A Small Binder on Oligo-1,6-glucosidase: Questions at the Interface

What does the binder cover? The target is a bacterial oligo-1,6-glucosidase, an enzyme that cuts sugar linkages in short glucose chains, and the sequence used here may be one domain of it. The covered surface is mixed. Part of it is greasy, built around a tryptophan with prolines and a leucine nearby. Around this lie loops rich in proline, glycine and alanine, along with a few charged side chains, both lysines and aspartates.

The target sequence is: MNVLTNQEWWKGGVIYQIYPRSFMDSNGDGIGDLPGITSKLEYVASLGVDGIWLSPFFTSPMKDFGYDVSDYRNVDPMFGSLDDFKALIEKAHALGLRVTIDQVISHTSDVHPWFTESRQNKDNAKADWYVWADPKPDGTPPNNWLSIFGGSAWTFESRRQQYYLHNFLTSQPDLNFHNPDVQQAQLDNMRFWLELGVDGFRLDTVNFYFHDQQLRDNPPLPAGAAKTYGAPATNPYTWQQHVYDLSQPENLAFLKELRALLDEYPGTTTVGEIGDDHLRADGRVLLRWR

What sits on that surface? It is a minibinder of 80 residues, with strands and helices that both reach the target. The starting sequence is: MRKRAKVFKKKGSRYGLVIVDVDSEEAPPMVLLVPREDVKTYIEFIREEGIEVDEDGKKPLKVKESRYSRAERAAIKALR

How does it hold on? Strand residues V20, M30 and L32 lie against the greasy patch, which includes the target's W239, P236 and L146. On helix 1, the binder's Y42, F45 and I46 also meet W239, while E48 and E49 pair with the target's K227. Y15 and P35 reach the target's D217, and helix 2 adds R70, A71 and A78 near F156, Y163 and D138.

How are the replacements judged? Complexes are modelled by computer and their interfaces scored to predict the effect on binding; nothing here is measured in a laboratory. Each round changes the reference, meaning the best design so far, and the starting design is the first reference.

What happens with E to Y at position 49? This helix 1 glutamate forms a salt bridge with the target's K227 and rests on A233 and T234. Tyrosine gives up the negative charge for a large aromatic ring.

The replacement is predicted to be neutral, and the reference stays as it is. Y49 still lies against K227, A233 and T234, adds contact with W239, and hydrogen-bonds to the backbone of A233. The new contacts may roughly compensate for the lost charge pairing.

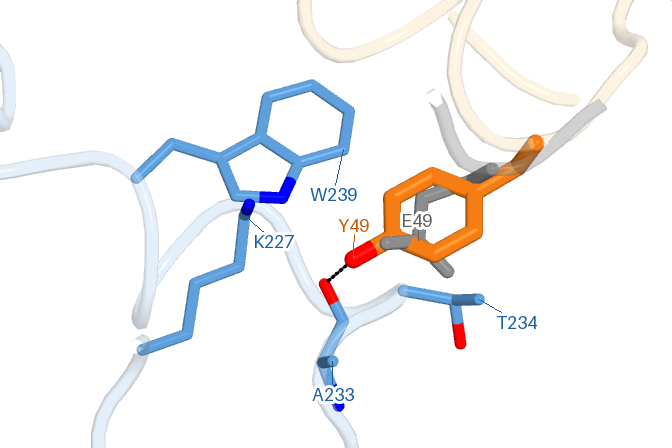
Close-up of E to Y at position 49, with the old side chain gray, the new one orange and the target's K227, A233, T234 and W239 blue. The close-ups each come from a single predicted structure, whose polar contacts are dashed; the description keeps to bonds found in a majority of the models.

Can leucine stand in for isoleucine at position 46? I46 is on helix 1, where it rests against the target's W239. I to L keeps the side chain greasy and the same size, but moves its branch point.

The variant underperforms by a wide margin in silico, so I46 stays. The model no longer settles on a reliable arrangement, which leaves no new contacts to compare. Shape may matter here, since size and greasiness hardly change, but the contacts cannot confirm it.

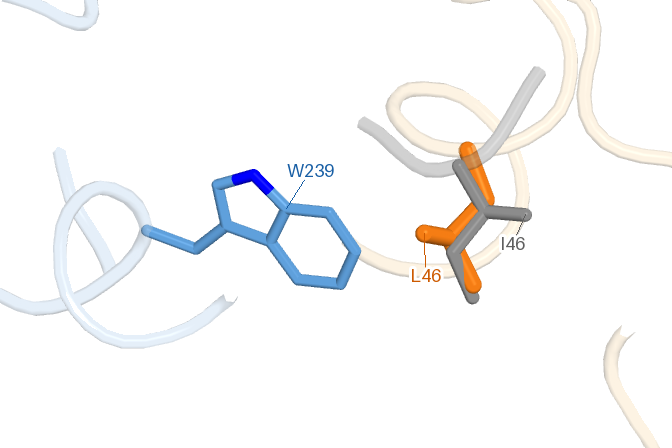
Close-up of I to L at position 46, laid onto the earlier design's pose, with the target's W239.

Is there room for a larger side chain at position 78? A78, on helix 2, touches the target's D138. A to T adds bulk and a hydroxyl group.

The modelled interface deteriorates severely, and the reference is unchanged. Again the prediction gives no dependable placement of the binder. The extra bulk may be hard to fit where a small alanine sat, though without a trustworthy model this remains a guess.

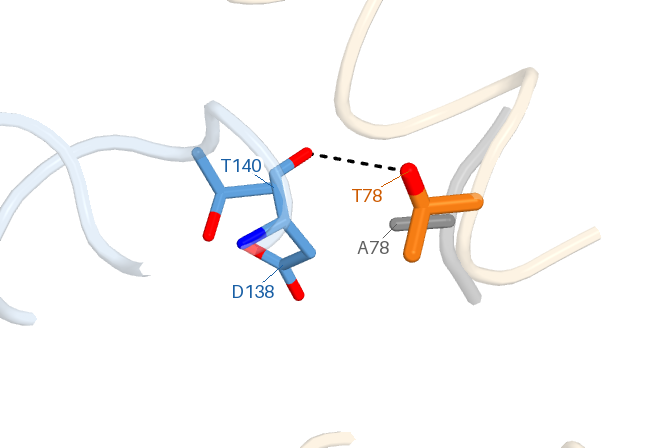
Close-up of A to T at position 78, with the target's D138 and T140.

What does L to S at position 33 do? L33 is a strand 3 residue lying against the target's T140 and P141. Serine is much smaller, and polar.

This replacement is predicted to weaken binding greatly, and it is not kept. S33 makes only slight contact with T140 and N144. Elsewhere, the binder's K10 gains a salt bridge with D138 and a hydrogen bond to T140, but R14 comes near the like-charged K136, and Y15 loses its contacts with K136 and D217. A likely factor is the loss of greasy surface, which the new polar contacts do not make up for.

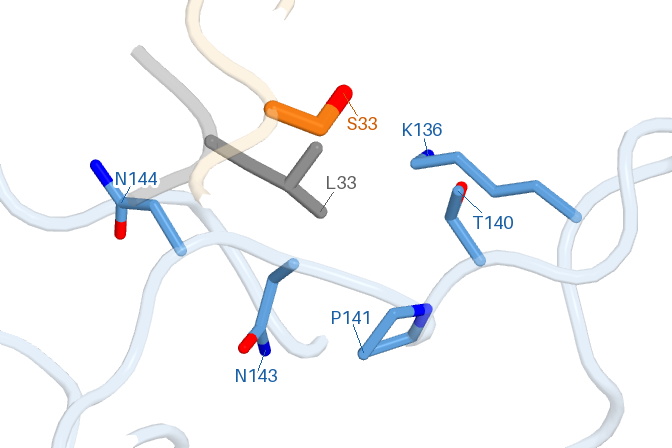
Close-up of L to S at position 33, with the target's K136, T140, P141, N143 and N144.

Could a polar side chain serve at position 32? L32, also on strand 3, packs against the target's L146, P236 and W239. L to N puts an amide in place of that greasy side chain.

Binding is predicted to diminish sharply, and L32 remains. No confident complex emerges, so there are no replacement contacts to read. The probable reason is a mismatch in polarity: asparagine offers little to a greasy surface.

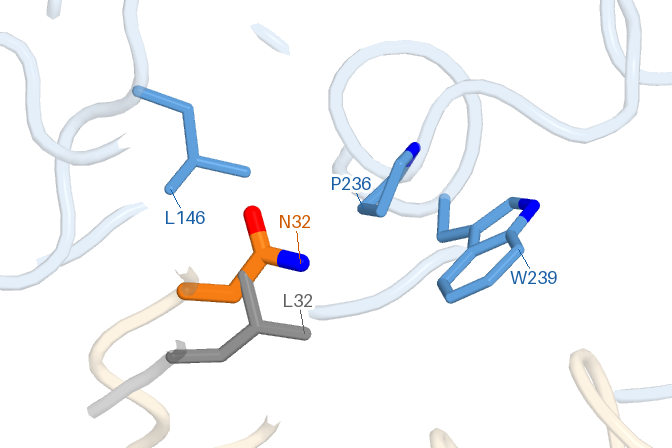
Close-up of L to N at position 32, with the target's L146, P236 and W239.

Does T41 need its hydroxyl group? This helix 1 residue touches the target's P220. T to V keeps nearly the same size and shape, but swaps the hydroxyl for a methyl group.

The change is predicted to be deleterious, and the reference holds. V41 still touches P220, while L33 loses its contact with P141 some distance away. The contacts at position 41 do not explain the result.

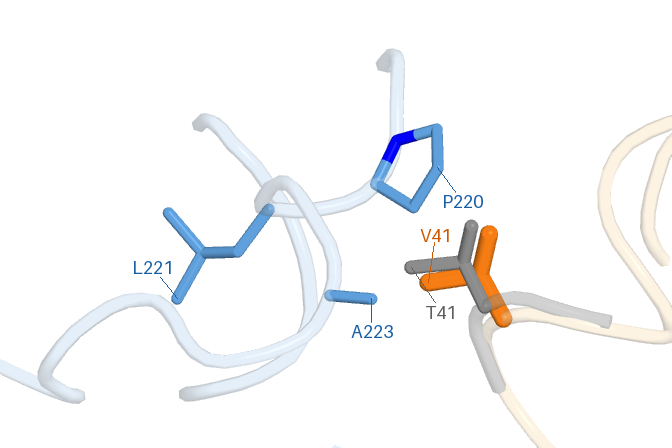
Close-up of T to V at position 41, with the target's P220, L221 and A223.

How much depends on the proline at position 35? P35, on strand 3, lies against the target's N144 and D217. P to A trims the side chain and removes the ring that stiffens the backbone.

The variant falls far behind the reference in silico and is dropped. Its complex cannot be placed with confidence. Losing both stiffness and contact surface could contribute, and this round cannot separate the two.

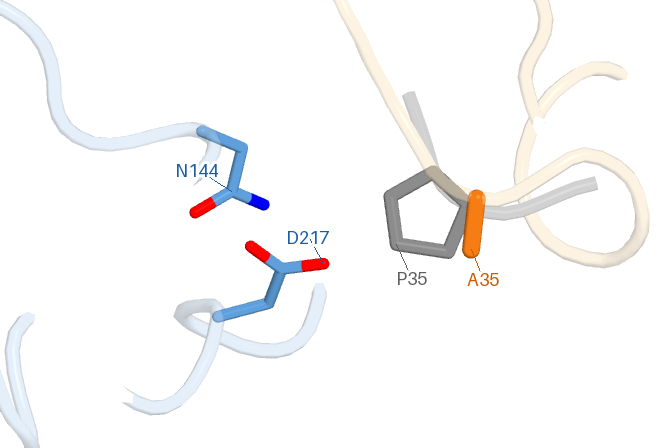
Close-up of P to A at position 35, with the target's N144 and D217.

What if the phenylalanine at position 45 becomes asparagine? F45, on helix 1, spreads over the target's L221, K227 and W239. F to N exchanges a big aromatic ring for a small polar amide.

The modelled interface improves, and this design becomes the new reference. N45 keeps contact with K227 and W239, and its side chain hydrogen-bonds to K227 and to the backbone of L221. Nearby, T41 now reaches P222, E44 touches A223, and E48 hydrogen-bonds to the backbone of G224. A plausible reading is that a polar side chain suits this edge, where a charged lysine and exposed backbone lie beside the tryptophan.

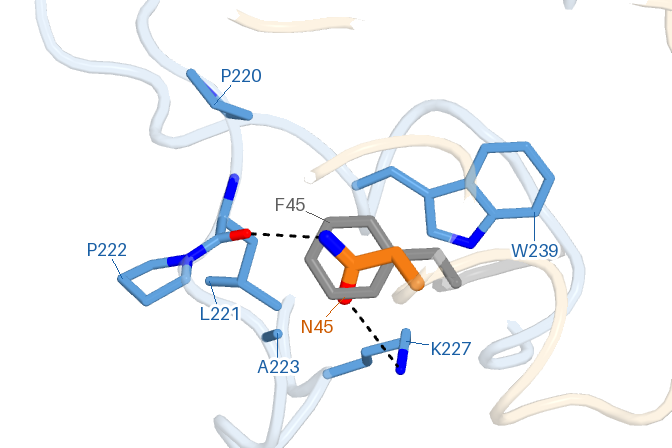
Close-up of F to N at position 45, with the target's P220, L221, P222, A223, K227 and W239.

Can position 46 accept proline? In the reference, which now carries N45, I46 still belongs to helix 1 and faces the target's W239. I to P brings in a residue that fits poorly inside helices.

It is predicted to be strongly deleterious, and I46 stays once more. The model offers no reliable pose. Proline probably disturbs the helix as well as removing the isoleucine side chain.

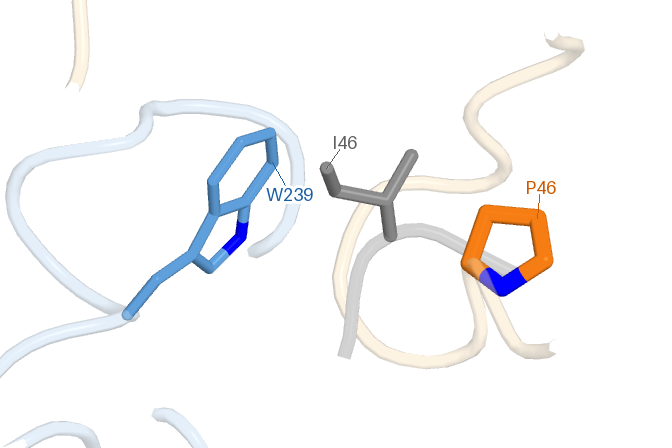
Close-up of I to P at position 46, laid onto the earlier design's pose, with the target's W239.

What does histidine do at position 70? R70, on helix 2, rests on the target's F156. R to H replaces a long, charged side chain with a shorter aromatic ring.

The replacement is predicted to boost binding, and the reference now carries both N45 and H70. H70 keeps its contact with F156 and also meets Y163. An aromatic ring may simply be better company for two aromatic neighbours.

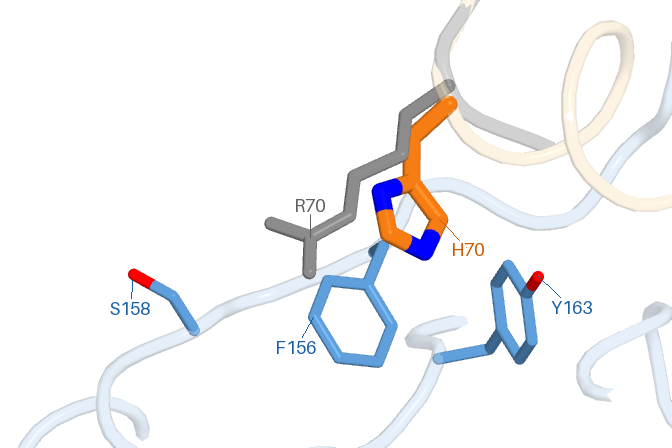
Close-up of R to H at position 70, with the target's F156, S158 and Y163.

Would a positive charge help at position 35? P35 still touches the target's N144 and D217, and P to K places a long, charged side chain near that aspartate.

In silico the variant underperforms, and proline is retained. K35 does contact D217, but the one to N144 is gone. Y15 loses its hold on D217, keeping only a hydrogen bond to K136, while Y42 gains contact with Q240. The opposite charge seems not to repay what is lost, and alanine's failure here also fits a need for proline's stiffness.

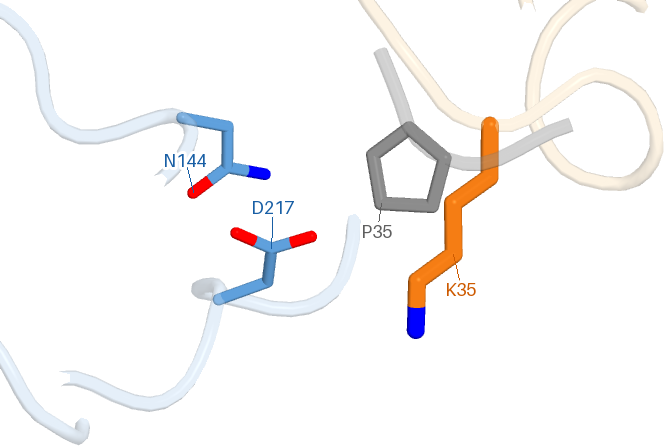
Close-up of P to K at position 35, with the target's N144 and D217.

Does E49 need its charge? It pairs with the target's K227 and also touches A233 and T234. E to Q keeps the size while removing the charge.

The effect is predicted to be neutral, so the reference does not change. Q49 stays on A233 and T234 but loses K227, and two neighbours lose contacts as well: N45 with K227, and I51 with W239. With tyrosine also neutral here, the salt bridge at this position looks dispensable.

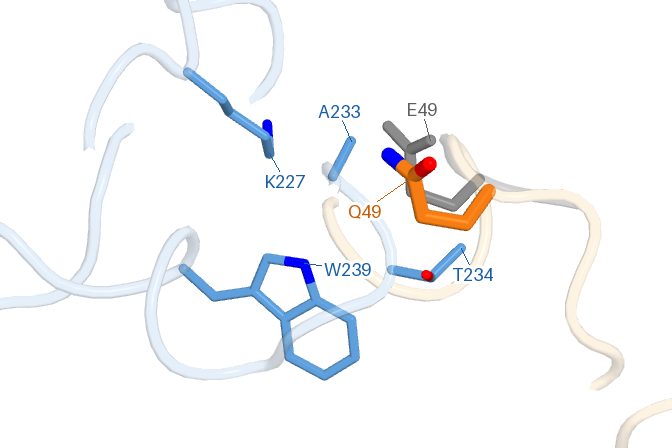
Close-up of E to Q at position 49, with the target's K227, A233, T234 and W239.

Is a shorter acid enough at position 48? E48, on helix 1, pairs with the target's K227 and hydrogen-bonds to the backbone of G224. E to D keeps the charge on a shorter side chain.

Predicted binding is essentially unchanged, and E48 remains. D48 has only faint contact with G224 and K227, and P35 loses N144. The shorter reach probably accounts for the weaker local contacts, yet their loss costs little in the prediction.

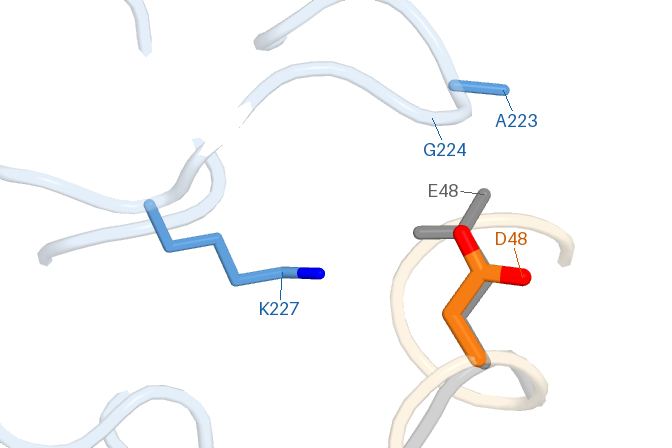
Close-up of E to D at position 48, with the target's A223, G224 and K227.

Can a residue matter without touching the target? L79, on helix 2, has no steady contact with it. L to A removes much of a greasy side chain.

The modelled interface deteriorates, and leucine is kept. A79 has no steady contact either, but Y15 loses K136 and D217, while Y42 gains Q240 and I51 gains T234. L79 may help support the binder's own fold, though the target contacts cannot show this directly.

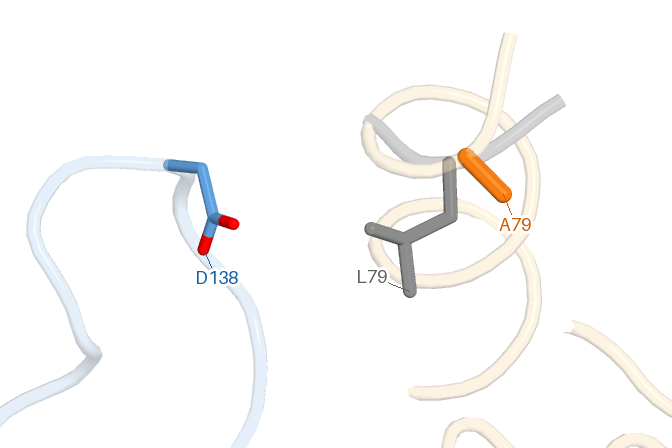
Close-up of L to A at position 79, with the target's D138.

What about proline at position 44? E44, on helix 1, touches the target's A223. E to P removes the charge and puts a stiff ring in the helix.

The change is predicted to weaken binding, and the reference stands. P44 still touches A223, Y42 gains Q240, and P35 loses N144. That last loss also accompanies the neutral change at position 48, so it is a poor explanation by itself; strain in the helix is a likelier one.

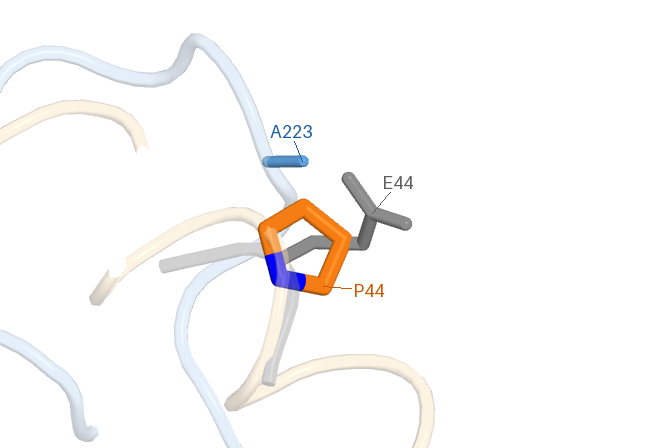
Close-up of E to P at position 44, with the target's A223.

Which design leads in the end? It is the starting design with F to N at position 45 and R to H at position 70, and it is predicted to outperform the start by a large margin. Its sequence is: MRKRAKVFKKKGSRYGLVIVDVDSEEAPPMVLLVPREDVKTYIENIREEGIEVDEDGKKPLKVKESRYSHAERAAIKALR

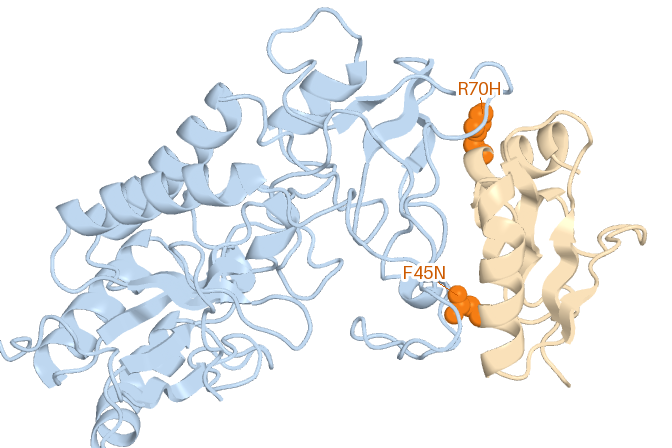
The whole complex, with the target pale blue, the binder pale orange, and the side chains that differ from the start shown as orange spheres.

So what does this target want from a binder? Around W239, P236 and L146, the predictions favor greasy side chains of the right shape: L32 and I46 tolerate none of the replacements tried. At the edge of that patch, beside K227 and the backbone of L221, a small polar asparagine at position 45 is favored over phenylalanine. Near F156 and Y163, histidine at position 70 is favored over arginine.

Where is there freedom? Positions 48 and 49 near K227 look forgiving, since a shorter acid at 48 and either tyrosine or glutamine at 49 are all predicted to be neutral. These were tested one at a time, so removing both acids together remains an open question.

What is best avoided? The predictions speak against replacing P35 by D217, against added bulk at A78 beside D138, and against proline at helix positions 44 and 46. They also favor keeping T41 and L33, with less certainty about why: the leading design itself shows no steady contact from L33. Lastly, Y15 loses its contacts with D217 in the weaker variants at positions 33, 35 and 79. That makes it worth protecting, though Y15 itself is never replaced, and L79 is a reminder to look beyond the residues that touch the target.